The target is the putative HTH-type transcriptional regulator YybR from Bacteroidota.

Target sequence: MKTEGLAAENKICPLEIAVNSISGKWKVPIVWQINEGKKRPSEFLKGIGKVDRRVLNKQLSEMIEDGILTKKSFNELPPRVEYSLTEIGEKLVEILWQLNDWGKLLIPEKE

Starting minibinder sequence: SSSEAERRRFEDALMRVWLDFAARTSTLPVDYSDEDLENIDRRLATGDLSGPGGDPTDAEIDAEARMSRSELLGILAAAILLAQ

The predicted pose of the binder on its target:
Amino acid sequence: MKTEGLAAENKICPLEIAVNSISGKWKVPIVWQINEGKKRPSEFLKGIGKVDRRVLNKQLSEMIEDGILTKKSFNELPPRVEYSLTEIGEKLVEILWQLNDWGKLLIPEKE
Amino acid sequence: SSSEAERRRFEDALMRVWLDFAARTSTLPVDYSDEDLENIDRRLATGDLSGPGGDPTDAEIDAEARMSRSELLGILAAAILLAQ
């Protein structure tokens, strides 16, 4: 349960933090790939297109830092890494699923 | 099944709008061969960033990753309209 008193007057906005956490050009697409069962960078690239691997790596690292993803390194030959959603990442997927209802309030009326 | 279909339409619309935006605004696109894709998992696992493409600066990599809040809101709104 959040404490409103600590955040409301101190310029910290949880919604702004949430929006910033997904404000990367490929972040939400990567999350979607992982939600569909993909785990490896090569699989992400096949699904999302011609993104430079250094940009991909930056976006993955940012999501790990934000607690959305976790990385498992397999110390084998050849070595590999796999990415998974954390509990926070799974909640993000549910929130994105629910955006339809909230976003309907943002659509301007048409005449 | 209709609410499940609505969820899938929104998810597909969101991905289509988002990836279209990302492709149209990309300044560092890279073509990966099958061999590149076979090697990339191993290379990234060891911190090896070698591979196809040029030598972008850190600033170019950062700019390529960036999305403004207005762009994000535009993507979300467009995806909702498309899903209807």

The structures and binding outcomes here are all predictions, with no affinity measurements behind them.

Problem 1. How does the starting binder fare with Glu11Leu and Phe21Arg in helix 1 and Asp41Glu in helix 2?

Solution. Predicted affinity falls sharply, so the start remains the running best. Originally, Glu11 rests against target Trp32, Phe21 meets target Lys25, and Asp41 forms a salt bridge with target Arg40 and hydrogen bonds with target Ser42. The variant cannot be placed reliably, leaving its contacts unknown.

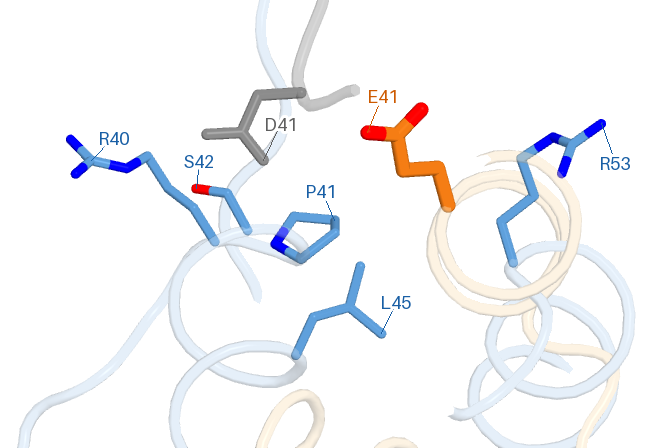
Asp41Glu is overlaid on the earlier pose, old side chain gray and new orange, with target residues including Arg40 and Ser42 in blue. These views use one predicted model apiece and draw its polar contacts as dashes; the description keeps to bonds found in a majority of the models.

Problem 2. What follows from Glu11Trp, Glu64Ile and Ile80Trp, in helices 1, 3 and 4?

Solution. The variant is predicted to bind far worse, and its position is uncertain. Isoleucine cannot reproduce Glu64's salt bridge to target Lys25, and the bulky tryptophans may crowd target Trp32 and Asn100.

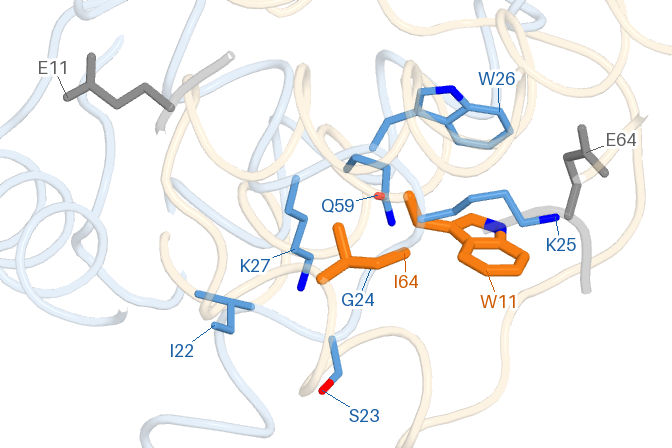
Glu64Ile and Glu11Trp are overlaid on the earlier pose, with target Lys25, Trp26 and Gln59.

Problem 3. What do the helical substitutions Ala22Trp and Arg42Ile do alongside Pro29Ser and Ser50Tyr in the loops?

Solution. Computed binding goes down. Trp22 adds a hydrogen bond to the backbone of target Lys25, but binder Phe21 and the Thr25 side chain lose their hold on that lysine, perhaps through crowding. Ile42 reaches target Pro79, while Tyr50 trades a backbone hydrogen bond to target Arg53 for contact with target Arg54.

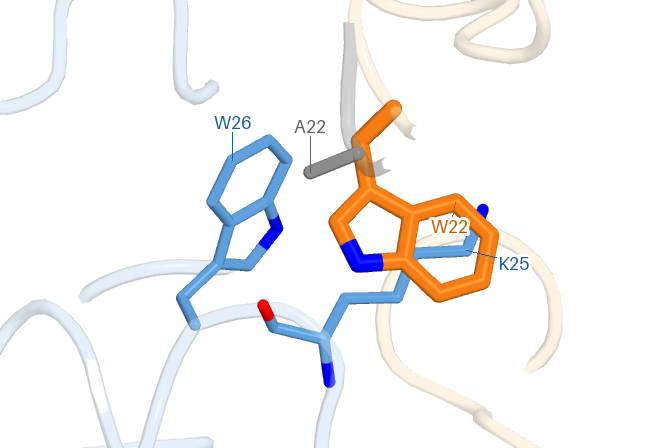
Ala22Trp is shown with target Lys25 and Trp26.

Problem 4. How do Ser3Asn in helix 1 and Arg42Tyr and Leu44Met in helix 2 fare?

Solution. Predicted affinity is essentially unchanged, and the start is kept. Tyr42 adds contact with target Pro79, Met44 extends beyond target Pro41 to Leu56 and Asn57, and position 3 still only grazes target Trp97. The extra contacts bring no evident benefit.

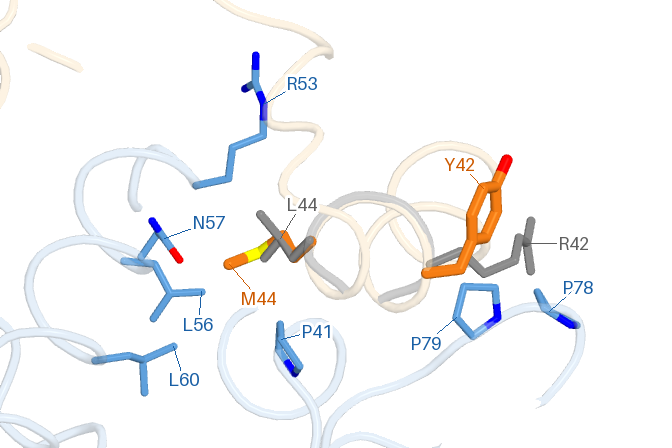
Leu44Met and Arg42Tyr appear with target Pro41, Leu56, Asn57, Pro78 and Pro79.

Problem 5. What happens with Trp18Asp, Thr25Gln, Asp31Tyr and Leu37Gln, spanning helix 1 to helix 2?

Solution. The design is far inferior by the score, with no dependable bound structure. Trp18 had covered target Val28 and Pro29 and hydrogen-bonded to the backbone of target Lys25, a role a small, charged aspartate is unlikely to fill. Tyrosine also cannot replace Asp31's salt bridge to target Lys50.

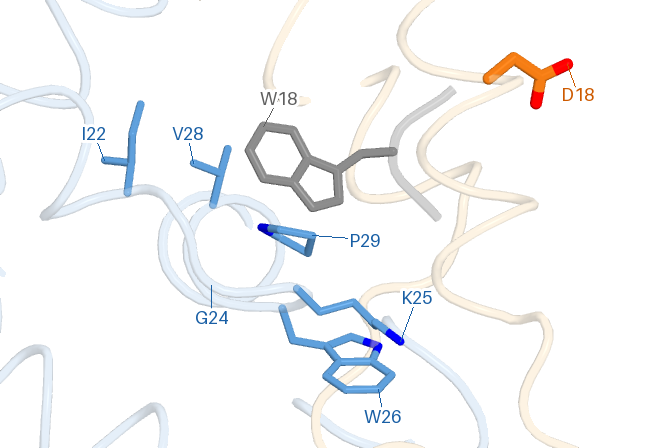
Trp18Asp is overlaid on the earlier pose, near target Lys25, Val28 and Pro29.

Problem 6. What comes of Glu11Asp and Ala22Leu in helix 1 with Leu44Met in helix 2?

Solution. Predicted affinity rises, and all three substitutions enter the running best. Where Glu11 simply leaned on target Trp32, the shorter Asp11 also hydrogen-bonds to target Trp32 and Trp97, whose ring NH groups suit a carboxylate. Leu22 offers more nonpolar surface to target Lys25 and Trp26, and Met44 adds target Asn57. Since round 4 included Met44 without a gain, the helix 1 changes may matter more, though neither is isolated.

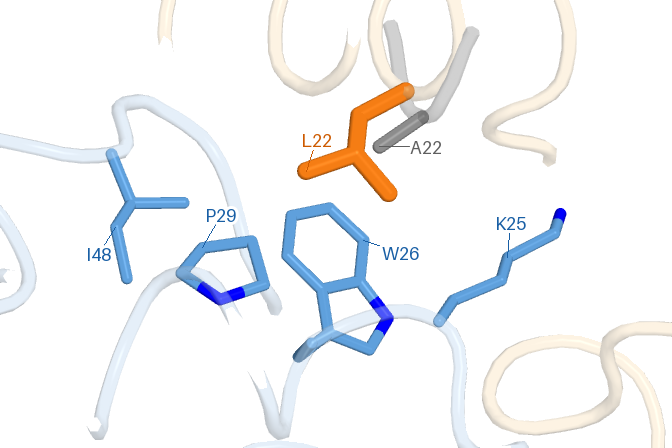
Ala22Leu is shown with target Lys25, Trp26, Pro29 and Ile48.

Problem 7. How does the running best respond to Leu37Trp, Ile61Val and Arg69Lys, in helices 2, 3 and 4?

Solution. The variant is predicted to bind more weakly. Trp37 keeps target Leu45 and Lys46 and adds Ser42, while Val61 retains target Arg54 and Val55. Lys69 still meets target Val19 but loses arginine's salt bridge to target Glu16 and hydrogen bond to target Asn20, making it the likeliest cause.

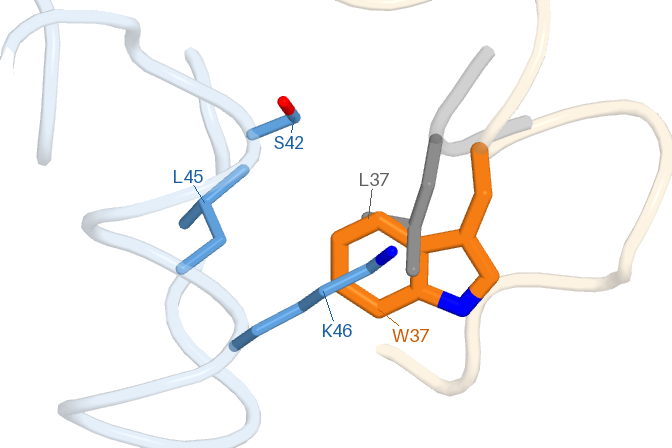
Leu37Trp appears beside target Ser42, Leu45 and Lys46.

Problem 8. What is the effect of the loop substitutions Tyr32Leu, Leu49Asp and Pro56Gly?

Solution. Computed binding goes down steeply. Leu32, lacking a hydroxyl, loses tyrosine's hydrogen bonds to the target backbone at Val51 and Arg53. Asp49 gains a salt bridge to target Arg53 but gives up packing against target Arg54 and Asn57. Gly56 exchanges packing for a backbone hydrogen bond to target Arg54 and may loosen its loop.

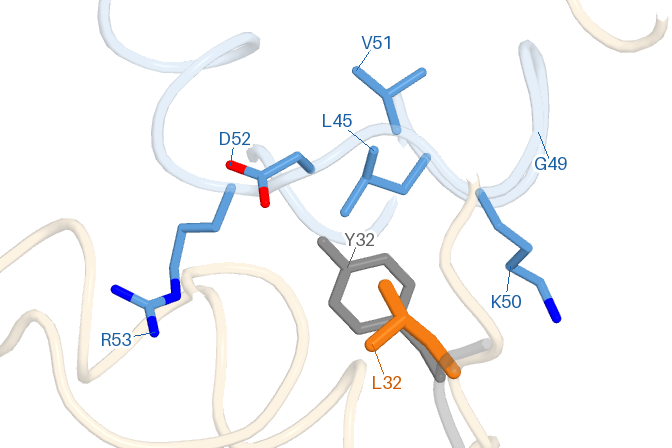
Tyr32Leu is shown with target Leu45, Val51 and Arg53.

Problem 9. What results from Glu6Asp and Phe21Leu in helix 1 with Ala65Lys in helix 3?

Solution. Predicted affinity falls a long way, even though Lys65 gains a salt bridge to target Glu62 and lies against target Lys58 and Gln59. Asp6 has no stable partner, Leu21 loses target Lys25, and binder Asp11 loses its hydrogen bond to target Trp32. Disturbing helix 1 may outweigh the gains.

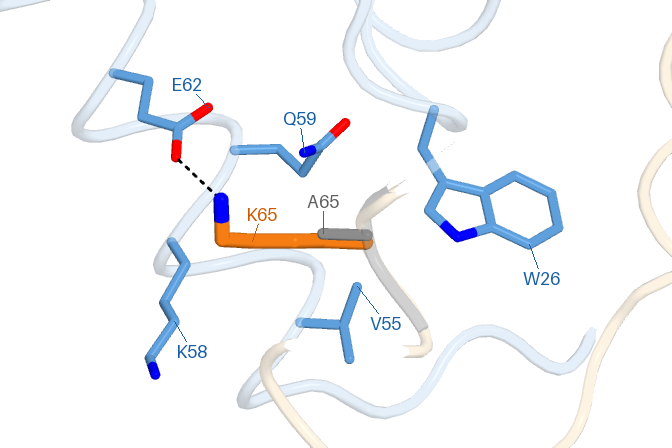
Ala65Lys appears with target Lys58, Gln59 and Glu62.

Problem 10. How do the helical substitutions Phe10Tyr, Asp41Asn and Leu72Phe fare with Pro52Arg in a loop?

Solution. This variant is predicted to bind much more weakly. Neutral Asn41 keeps the hydrogen bonds to target Ser42 but loses the salt bridge to target Arg40. Tyr10 leaves target Leu96, Trp97 and Asn100 for Lys104, Phe72 shifts from target Ile22 to Val19, and Arg52 loses a backbone hydrogen bond to target Arg53. Any of these could contribute.

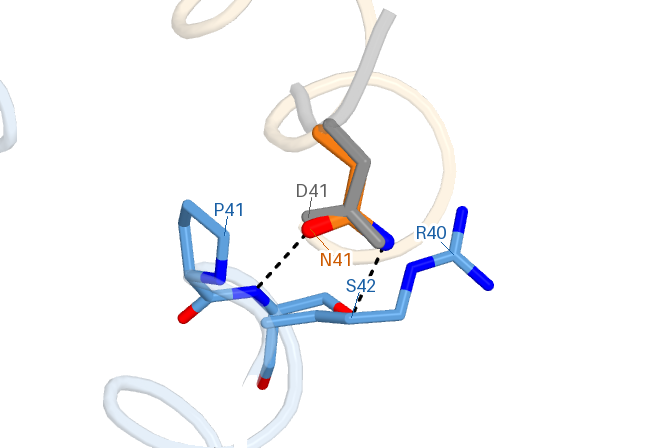
Asp41Asn is shown with target Arg40, Pro41 and Ser42.

Problem 11. What do Phe10Asn and Leu22Ile in helix 1 do with Asp31Asn in the following loop?

Solution. The result is inferior by the score. Small, polar Asn10 gives up the ring's packing against target Leu96 and Trp97, and Asn31 reduces the salt bridge with target Lys50 to a hydrogen bond and packing. Ile22 keeps leucine's partners, so the other two seem likelier causes.

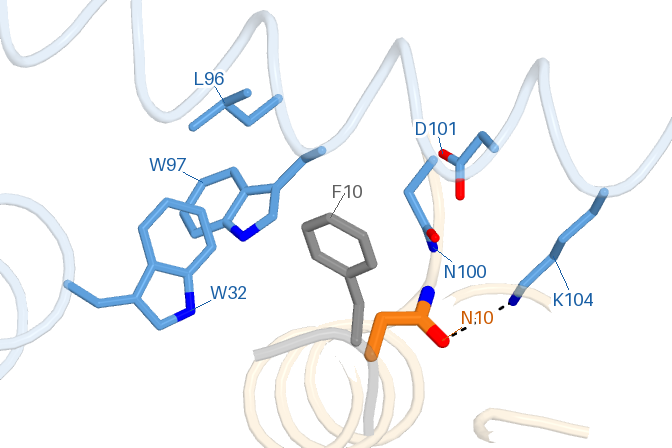
Phe10Asn appears with target Leu96, Trp97, Asn100 and Lys104.

Problem 12. What happens with Leu28Ile in a loop, Asp62Pro in helix 3 and Gln84Glu at the C-terminus?

Solution. Computed binding goes far down, and no trustworthy pose emerges. Proline cannot keep Asp62's salt bridge to target Lys58 and may distort the helix. Gln84 had rested against target Lys104 and Ile107, whereas Leu28 was peripheral.

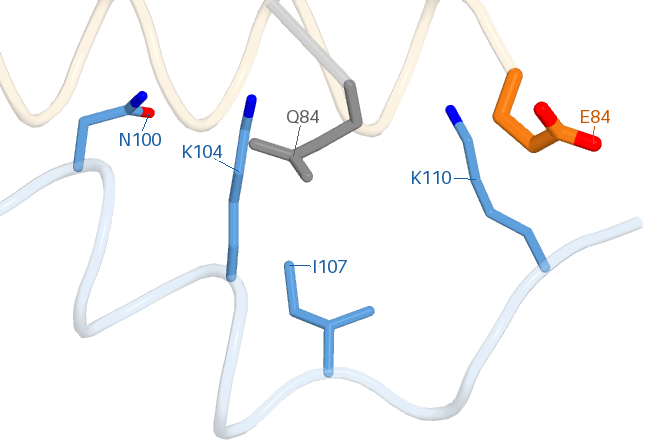
Gln84Glu is overlaid on the earlier pose, near target Lys104, Ile107 and Lys110.

Problem 13. What follows from Glu6Lys and Phe10Tyr in helix 1 with Ala65Thr in helix 3?

Solution. The design is predicted to bind worse. Lys6 removes a like-charge pairing with target Asp101, and Thr65 adds target Lys58 and Gln59. However, binder Tyr10 and Leu76 both lose target Leu96, suggesting that this nonpolar patch accommodates a hydroxyl poorly.

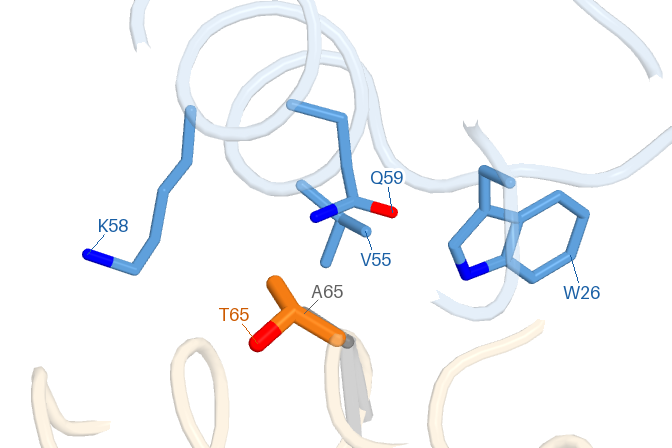
Ala65Thr is shown with target Trp26, Lys58 and Gln59.

Problem 14. How do Glu6Asp in helix 1, Leu37Trp and Ile40Leu in helix 2, and Ile61Val in helix 3 fare?

Solution. The variant is predicted to bind more tightly and becomes the running best. Asp6 replaces the like-charge pairing at target Asp101 with a salt bridge to target Lys104. Leu40, branching farther from the backbone, adds target Pro41. Val61 adds target Lys58, and Trp37 covers target Leu45 and Lys46 as leucine did. Only Ile40Leu is new to these rounds, but it cannot take sole credit, because accompanying substitutions may previously have masked the others.

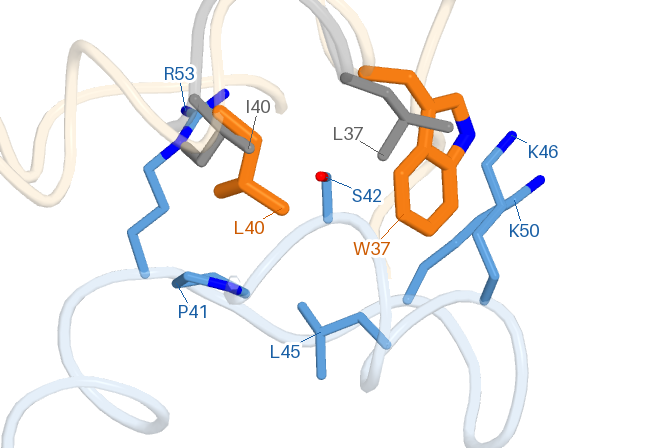
Ile40Leu and Leu37Trp appear with target Pro41, Ser42, Leu45 and Lys46.

Problem 15. What comes of the helical substitutions Arg16Glu and Arg69Lys with Gly53Ala and Asp55Asn in a loop?

Solution. Predicted affinity falls markedly, which the local contacts do not explain. Lys69 keeps the salt bridge to target Glu16 this time, and the other three positions had little or no target contact. Elsewhere, binder Asp6 loses its bridge to target Lys104, so the effect may be indirect.

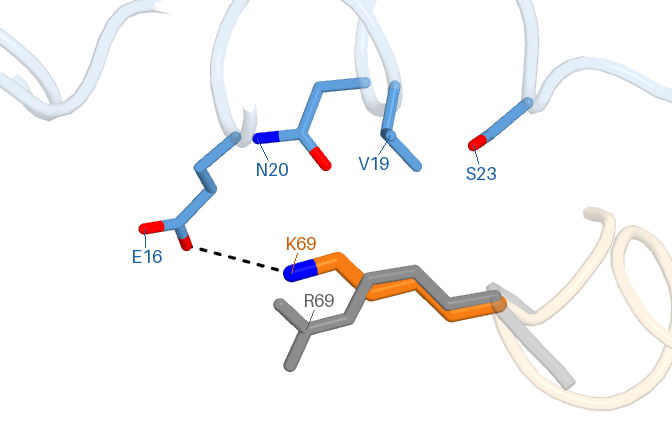
Arg69Lys is shown with target Glu16, Val19 and Asn20.

Problem 16. What is the effect of Asp11Glu, Leu19Met and Thr25Val, all in helix 1?

Solution. By the score, this design is far inferior. Glu11 stays against target Trp32, with a backbone hydrogen bond, but loses aspartate's side-chain bonds to target Trp32 and Trp97. Val25 loses threonine's hydrogen bonds to target Lys25. These losses probably outweigh Met19's added contact with target Pro29.

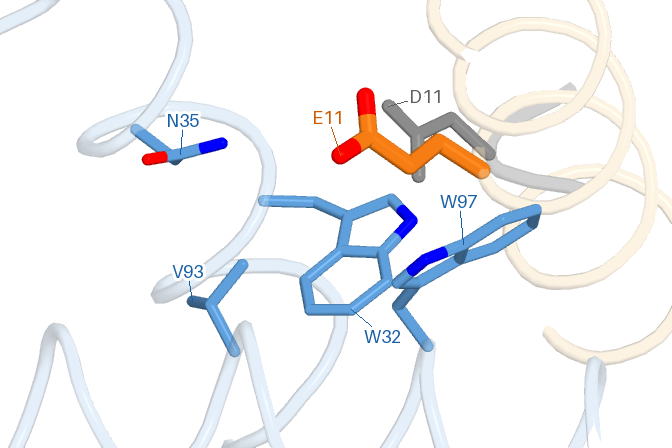
Asp11Glu appears with target Trp32 and Trp97.

Problem 17. What do Arg7Lys, Leu14Ile, Leu40Glu and Glu64Arg do across helices 1 to 3?

Solution. Computed binding goes down. Glu40 forms a salt bridge with target Arg53 but abandons target Pro41, Ser42 and Leu45, a surface that seems to prefer a nonpolar partner. Lys7 and Arg64 keep their predecessors' contacts, and Ile14 adds target Val28.

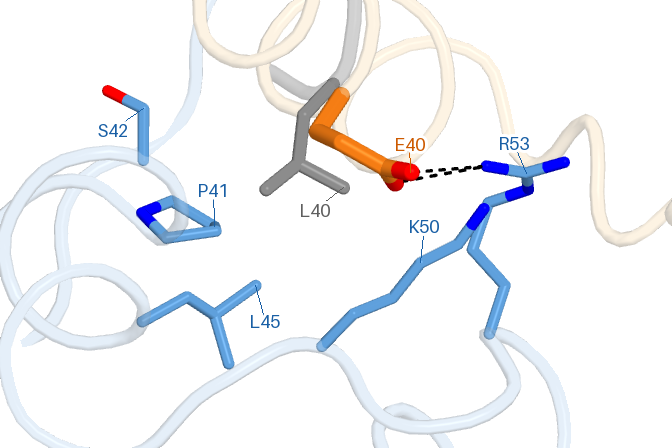
Leu40Glu is shown with target Pro41, Ser42, Leu45 and Arg53.

Problem 18. How do the helical substitutions Trp37Leu, Met44Phe and Ile80Phe fare with Asp55Gly in a loop?

Solution. The variant is predicted to bind much worse. Phe44 reaches target Leu60, but Leu37 loses target Lys46 and only brushes target Leu45, while Phe80 loses target Leu99. Gly55 stays peripheral. The new rings or a looser loop may unsettle the fit, but the causes cannot be separated.

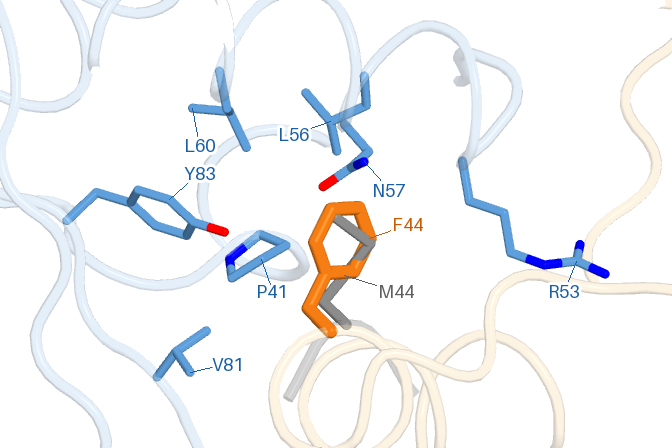
Met44Phe appears with target Pro41, Leu56, Asn57 and Leu60.

Problem 19. What results from the loop substitutions Ser26Lys, Val30Ile, Leu49Val and Pro56Glu?

Solution. Predicted affinity falls heavily, and the complex is too uncertain to reveal new contacts. Val30, Leu49 and Pro56 had together lined the target from Lys50 to Arg54, so altered loop shape is a possible cause.

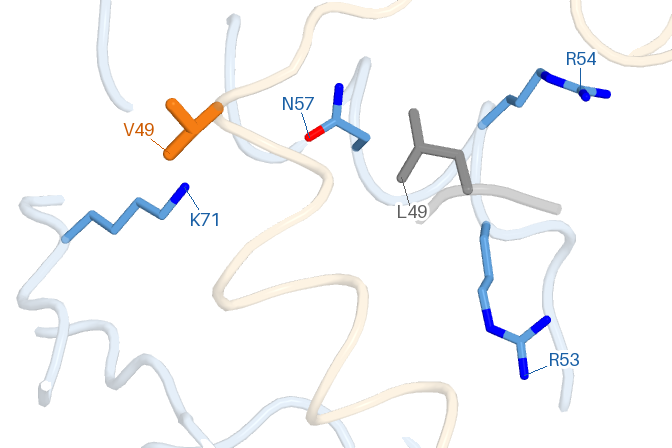
Leu49Val is overlaid on the earlier pose, near target Arg53, Arg54 and Asn57.

The best design overall comes from round 14 and is predicted to bind far better than the start. It carries Glu6Asp, Glu11Asp, Ala22Leu, Leu37Trp, Ile40Leu, Leu44Met and Ile61Val.

Final sequence: SSSEADRRRFDDALMRVWLDFLARTSTLPVDYSDEDWENLDRRMATGDLSGPGGDPTDAEVDAEARMSRSELLGILAAAILLAQ

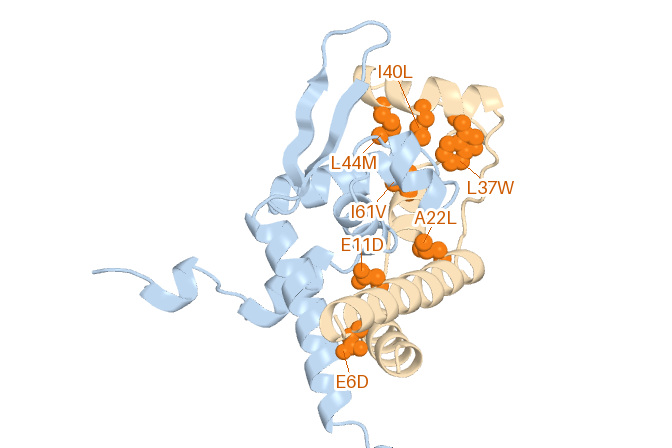
The final complex shows the target in pale blue and the binder in pale orange, with side chains that differ from the start as orange spheres.

Because substitutions always come in groups, the preferences at single positions are inferences. Along binder helix 1, the predictions favor Phe10 against target Leu96 and Trp97, Trp18 over target Val28 and Pro29, and Phe21, Leu22 and the hydroxyl of Thr25 around target Lys25. Short acids suit position 11, beside target Trp32 and Trp97, and position 6, near target Lys104.

In helix 2, they favor hydrophobic Trp37, Leu40 and Met44 across target Pro41, Leu45 and Leu56. Complementary charges complete the interface: binder Asp31, Asp41 and Asp62 pair with target Lys50, Arg40 and Lys58, and binder Arg69 with target Glu16. The predictions argue against polar groups at position 10, larger residues at position 65, and trading nonpolar packing for a salt bridge at position 40 or 49. They also favor keeping proline out of position 62 and preserving the binder loops around Tyr32, Leu49 and Pro56.